# Side-chain recognition in a minibinder for a Microvirga cytochrome

The target was a methanol metabolism-related c-type cytochrome from Microvirga, and the binder was a 93-residue miniprotein. All structures and binding effects were computational predictions, with no experimental measurements behind them.

Target sequence: MLIACWVTFQAAAQAVRDEDGRYYAENGEPTYHIAQGGQVDWYTFNGYRRYHAACHMCHGPSGEGSMIAPPLLAPLKAMDYAGFQDIVIHGLRTVGPAQQRVMRAMGEDQNVVCNLPDIFVYLKARADGALGQLRPDNHQPKPAAAALNEAACREASRPRR

Starting design: QYSFESSYGTIYFPDESSRKQFLFLSLLFLLSKGPNFDKELEKKVKKAEKLVKKKDIKGSKKAIKEIVKLWYKKNGGDDEDADEMLKYFFKMV

Structure prediction before any mutation:
Amino acid sequence: MLIACWVTFQAAAQAVRDEDGRYYAENGEPTYHIAQGGQVDWYTFNGYRRYHAACHMCHGPSGEGSMIAPPLLAPLKAMDYAGFQDIVIHGLRTVGPAQQRVMRAMGEDQNVVCNLPDIFVYLKARADGALGQLRPDNHQPKPAAAALNEAACREASRPRR
Amino acid sequence: QYSFESSYGTIYFPDESSRKQFLFLSLLFLLSKGPNFDKELEKKVKKAEKLVKKKDIKGSKKAIKEIVKLWYKKNGGDDEDADEMLKYFFKMV
Repeated sequence: MLIACWVTFQAAAQAVRDEDGRYYAENGEPTYHIAQGGQVDWYTFNGYRRYHAACHMCHGPSGEGSMIAPPLLAPLKAMDYAGFQDIVIHGLRTVGPAQQRVMRAMGEDQNVVCNLPDIFVYLKARADGALGQLRPDNHQPKPAAAALNEAACREASRPRR
Repeated sequence: QYSFESSYGTIYFPDESSRKQFLFLSLLFLLSKGPNFDKELEKKVKKAEKLVKKKDIKGSKKAIKEIVKLWYKKNGGDDEDADEMLKYFFKMV
């Protein structure tokens, strides 16, 4: 009797592109899209830019961590967008006898808040091994909706006078 | 009180220039671990490290601005991307 160990590589459910050019997994999570030939969706490319602006100086050029901040890619494998968003917006402070883990809240930073799903999908692509650490120069053009949605986000999150 | 709150705990320094020195060296180290770190970047980082180790704060800031802009140019960013990163970094410093 042959024991056939079939590892069925079912194709991951195809991500669905919305009218704004964002991609979502079947479970509704924001996700990346990499076409045949390596073309990356624009939001994942923008996530690369925003990661290197706001996150790199603490978490490293490849998300590997540093003396002052932890690695990102391994924890991200077990984290959904809601969990990622909560930590970035509200920060994290766990202090105990064995260890401390602190990340400052970034919820008042419009550059981070209004691009947070982009940062997430970029890091998810890195964590999944779908993107290397180089700038993804082969990317979709910027959707017209991206600028409008960012402007609307910045207006909605504007500090009160 | 001269300190920096890292993820792993607060780091204390004897003076403000020592705190800045630590943060400048930390950034230079991280840039050197990135992709496309060639001999041109290496030369500039080594020069900047000398200024940082002397606690020449003004010279260090100028050198770091030049290195970050060059790092972005080699890694496919533009001056606007570099300026945004520098804004975050110097706000932290």

The binder's first strand, the following loop and Phe22 gathered around the target's Met67–Ile68 loop, with binder Ser7 pairing its backbone with target Ile68 and Val102. Helices 3 and 4 of the binder lay against the target helix bearing His52, Ala53 and Met57. Salt bridges reached the target's Arg49, Arg50 and Arg93.

Each variant was compared with the parent sequence, meaning the best design up to that point.

## Serine 26 to glutamate and isoleucine 57 to valine

This double variant was predicted to bind more strongly than the starting design. In binder helix 1, Ser26 had made no steady contact, whereas Glu26 lay against target Met67 and hydrogen-bonded to its backbone. Binder position 57, in helix 3, engaged the target in neither form. A carboxylate suits an exposed backbone amide, but the two effects were not separated. Both replacements were carried forward.

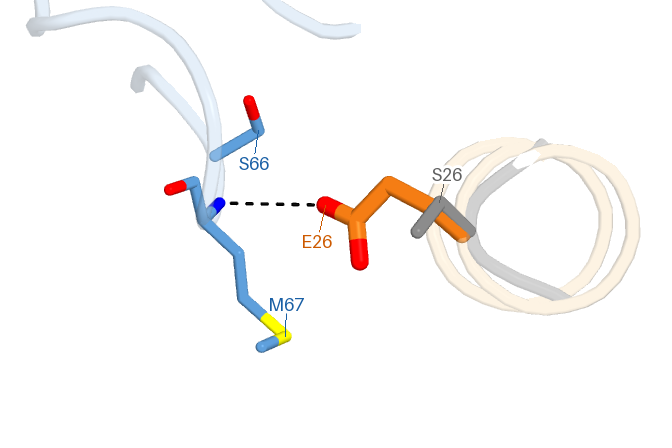
Serine 26 to glutamate is shown near target Ser66 and Met67, with the old side chain gray, the new one orange and target residues blue. These views use one predicted model apiece and draw its polar contacts as dashes; some don't hold up in repeat predictions, and the text doesn't count them.

## Lysine 33 to glutamine

The predicted verdict on this helix 1 replacement was unfavorable. Lys33 had grazed target Pro61 and Glu64, while glutamine grazed only Pro61. Losing a positive charge near Glu64 may have mattered, as may the disappearance of a salt bridge between binder Asp81 and target Arg135.

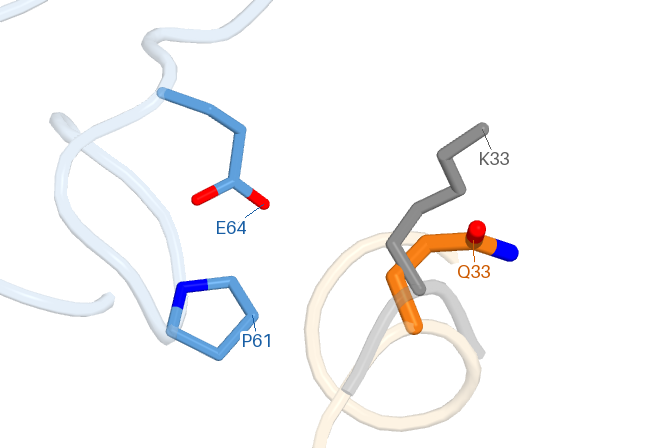
Lysine 33 to glutamine is shown with target Pro61 and Glu64.

## Tyrosine 88 to arginine

The modelled interface was likely better than the parent's. From helix 4, Tyr88 had covered target Ala53, Ala54 and Met57 and hydrogen-bonded to Asp109. Arginine still rested on Ala54 and Met57 but formed a salt bridge with Asp109. Its long stem and charged tip apparently suited a nonpolar patch bordered by an acid, and it joined the parent sequence.

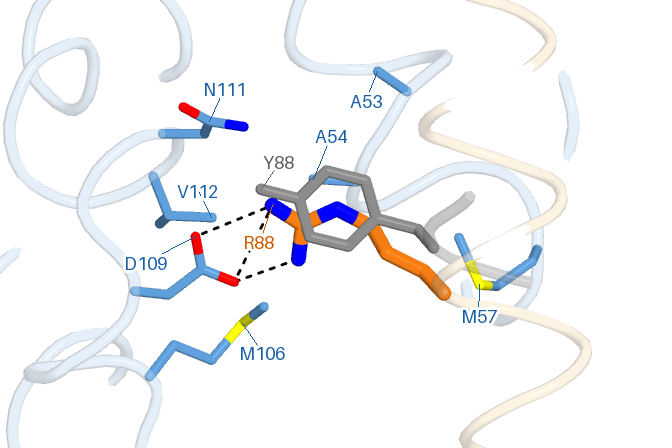
Tyrosine 88 to arginine is shown with target residues including Ala54, Met57 and Asp109.

## Leucine 30 to tyrosine

With this replacement in helix 1, predicted affinity fell sharply. Leu30 had fitted against target Gly60, Pro61 and Ser66. Tyrosine kept only Ser66 and added a hydrogen bond to the Met67 backbone, while binder Phe22 and Leu27 lost contact with target Met67 and Met57, respectively. The ring was probably too bulky for this site.

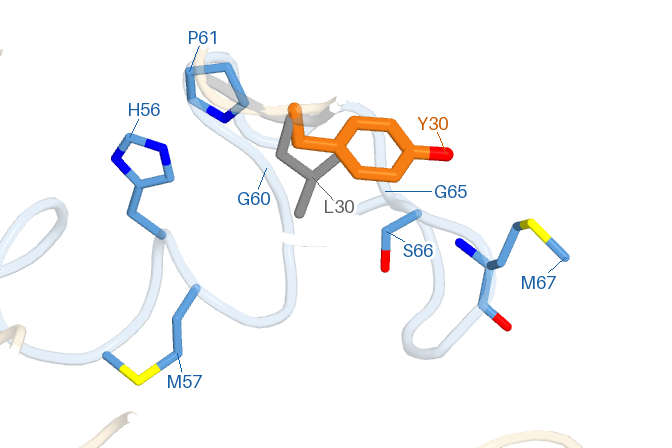
Leucine 30 to tyrosine is shown with target residues including Gly60, Pro61, Ser66 and Met67.

## Glutamate 26 to alanine

Carrying alanine here, the modelled complex appeared less stable than the parent's. The methyl group reproduced neither the packing on target Met67 nor the hydrogen bond to its backbone. This supported a contribution from Glu26 itself in the earlier double variant.

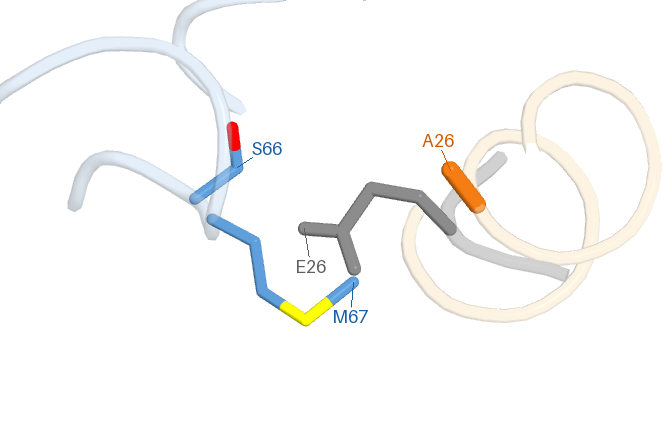
Glutamate 26 to alanine is shown with target Ser66 and Met67.

## Glutamate 26 to tryptophan

This variant's affinity was estimated to be far below the parent's. Tryptophan spread over target Ser66, Met67 and Ile68, and exchanged the Met67 backbone hydrogen bond for one to the Met57 backbone. Meanwhile binder Tyr8 lost its bond to target Ala69, and binder Phe22 left target Ile68. The indole seemingly gained surface at its neighbors' expense.

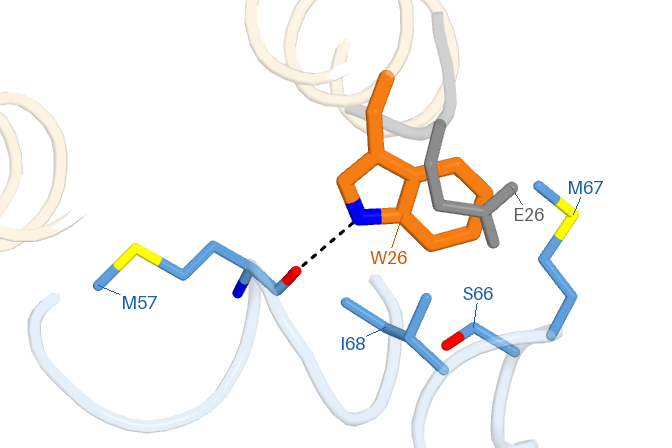
Glutamate 26 to tryptophan is shown with target Met57, Ser66, Met67 and Ile68.

## Glutamate 84 to phenylalanine

The variant was predicted to be a much weaker binder. In helix 4, Glu84 had touched target Ala53 and Asn111, hydrogen-bonding to the latter. Phenylalanine extended the packing to Ala54 and Asp109 but could not form that bond. A nonpolar ring was probably a poor partner for the target's amide and carboxylate.

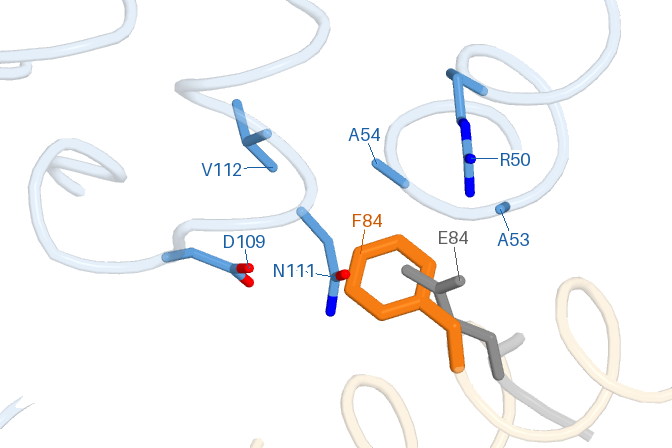
Glutamate 84 to phenylalanine is shown with target residues including Ala53, Asp109 and Asn111.

## Leucine 23 to serine

For this helix 1 replacement, the computed verdict was unfavorable. Neither side chain made steady contact with the target, so direct contacts did not explain the result. Serine's lower helix propensity was one possible cause.

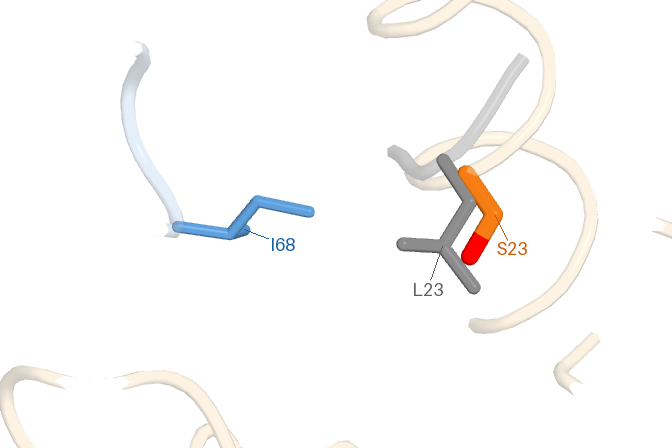
Leucine 23 to serine is shown with target Ile68.

## Tyrosine 72 to leucine

The predicted interface was likely worse than the parent's. From helix 3, Tyr72 had leaned on target His52 and hydrogen-bonded to its backbone. Leucine, shorter and without a hydroxyl, only brushed that histidine, suggesting a need for both reach and a polar tip.

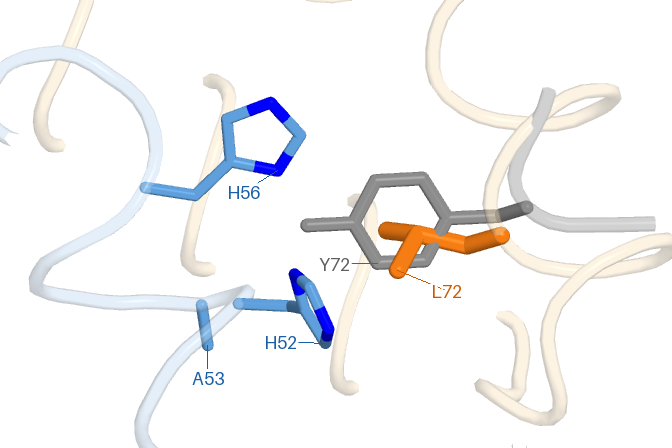
Tyrosine 72 to leucine is shown with target His52, Ala53 and His56.

## Asparagine 75 to alanine and glutamate 84 to serine

With both replacements, computed affinity dropped steeply. In helix 3, Ala75 lost the hydrogen bond that the Asn75 backbone had made to target Tyr48. Ser84 still bonded to target Asn111 but no longer packed against it or Ala53. Binder Tyr72 and Gly76 also lost hydrogen bonds to the target. The cost could not be assigned to either replacement alone.

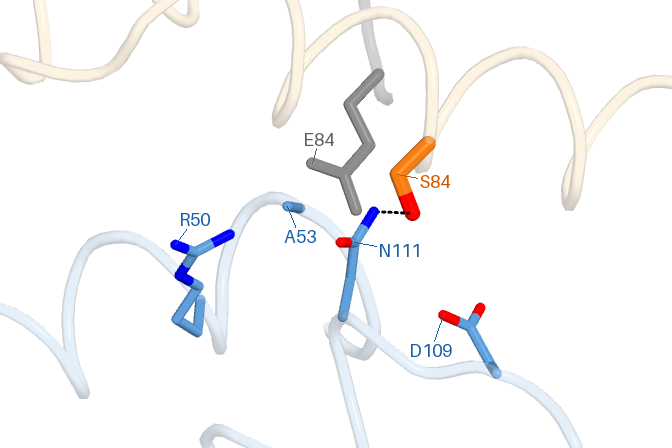
Glutamate 84 to serine is shown with target Arg50, Ala53, Asp109 and Asn111.

## Arginine 88 to methionine

With methionine here, the predicted complex appeared far less stable. The side chain lay against target Ala54, Met57 and Asp109, but the salt bridge was gone. Taken with the tyrosine comparison, this suggested that Asp109 was best served by a positive charge, and poorly by packing alone.

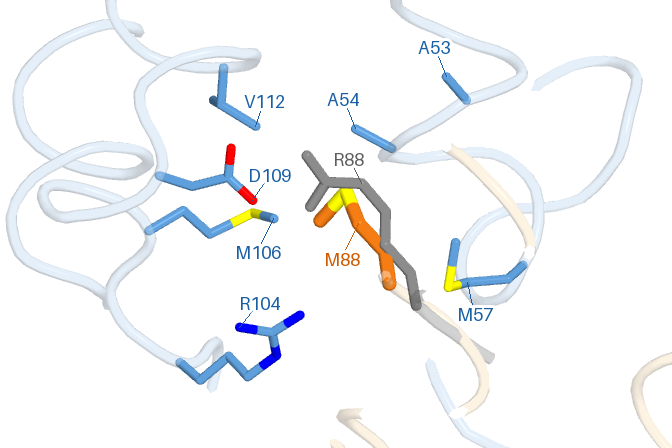
Arginine 88 to methionine is shown with target residues including Ala54, Met57 and Asp109.

## Leucine 27 to valine and tyrosine 72 to valine

This variant's affinity was estimated to be much lower than the parent's. In helix 1, Val27 preserved leucine's contact with target Met57, but Val72 lost hold of target His52 entirely. Backbone hydrogen bonds from binder Asn75 and Gly76 also vanished. The outcome echoed that of leucine at position 72, although Val27 may have shared the blame.

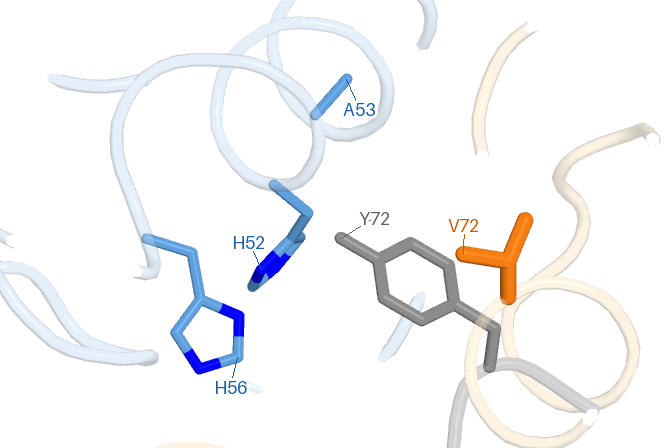
Tyrosine 72 to valine is shown with target His52, Ala53 and His56.

## Glycine 77 to leucine

This variant was predicted to bind more tightly than its parent. In the loop between binder helices 3 and 4, Gly77 had only skimmed target Arg135. Leucine settled against target Tyr48, Arg49 and His52, whose rings and aliphatic stem plausibly offered unused packing surface. Binder Arg88 also gained a hydrogen bond to the target's Ala53 backbone. Leu77 was carried forward.

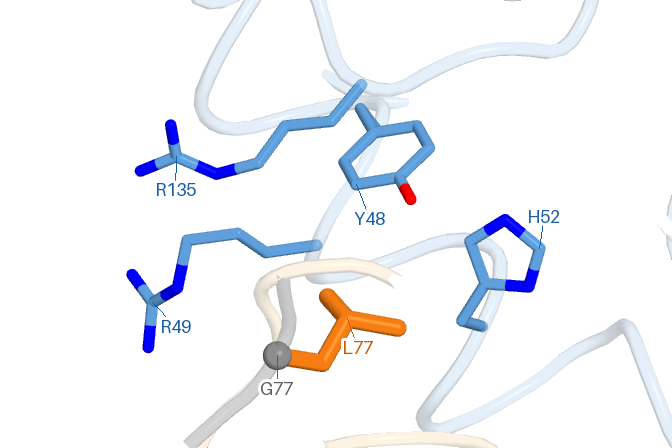
Glycine 77 to leucine is shown with target Tyr48, Arg49, His52 and Arg135.

## Glutamate 84 to valine

The predicted effect on binding was unfavorable. Valine touched target Ala53 and Asn111 but gave up glutamate's hydrogen bond to Asn111, and binder Arg88 lost its bond to Ala53. As with phenylalanine, nonpolar contact seemed an inadequate substitute.

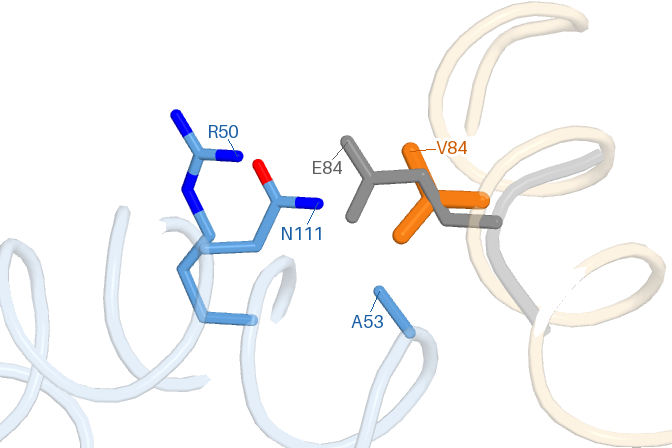
Glutamate 84 to valine is shown with target Arg50, Ala53 and Asn111.

## Methionine 85 to isoleucine

The modelled interface was likely far worse than the parent's. Isoleucine kept the contacts of helix 4's Met85 with target Ala53 and Met57 and added Ala54. However, binder Leu27 lost target Met57, and binder Met92 lost target Cys58. The rigid, β-branched side chain may have disturbed packing that flexible methionine accommodated.

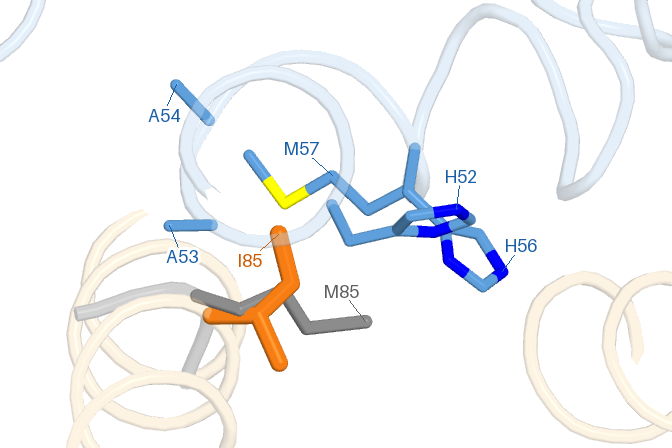
Methionine 85 to isoleucine is shown with target residues including Ala53, Ala54 and Met57.

## The resulting design

The best design combined Glu26, Val57, Leu77 and Arg88. It was predicted to bind far better than the starting design, with a confidently modelled interface.

Final sequence: QYSFESSYGTIYFPDESSRKQFLFLELLFLLSKGPNFDKELEKKVKKAEKLVKKKDVKGSKKAIKEIVKLWYKKNGLDDEDADEMLKRFFKMV

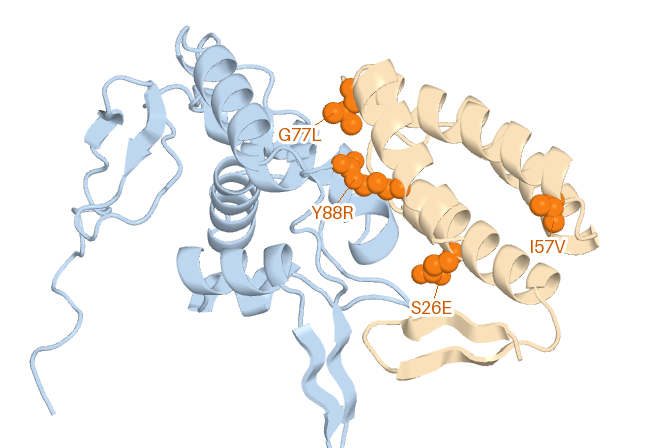
The whole final complex is shown with the target pale blue, the binder pale orange and side chains that differ from the start as orange spheres.

## What the target asks of a binder

The predictions favored long polar side chains at three binder positions: arginine at 88 for target Asp109, glutamate at 84 for target Asn111, and glutamate at 26 for the target's Met67 backbone. They also favored tyrosine at 72 against target His52 and, less clearly, lysine at 33 near target Glu64.

For nonpolar packing, they preferred binder Leu30 on the target's Gly60–Pro61 loop, Leu77 against target Tyr48, Arg49 and His52, and unbranched Met85 over target Ala53 and Met57. Binder residues 4–8 and Phe22 held the region around target Ile68 in both the starting and final designs, but were never varied.

The predictions disfavored large rings at binder positions 26 and 30, nonpolar replacements at 72, 84 and 88, isoleucine at 85 and serine at 23. Touching more target residues was no advantage in these models when it cost a well-matched polar bond or displaced neighboring contacts.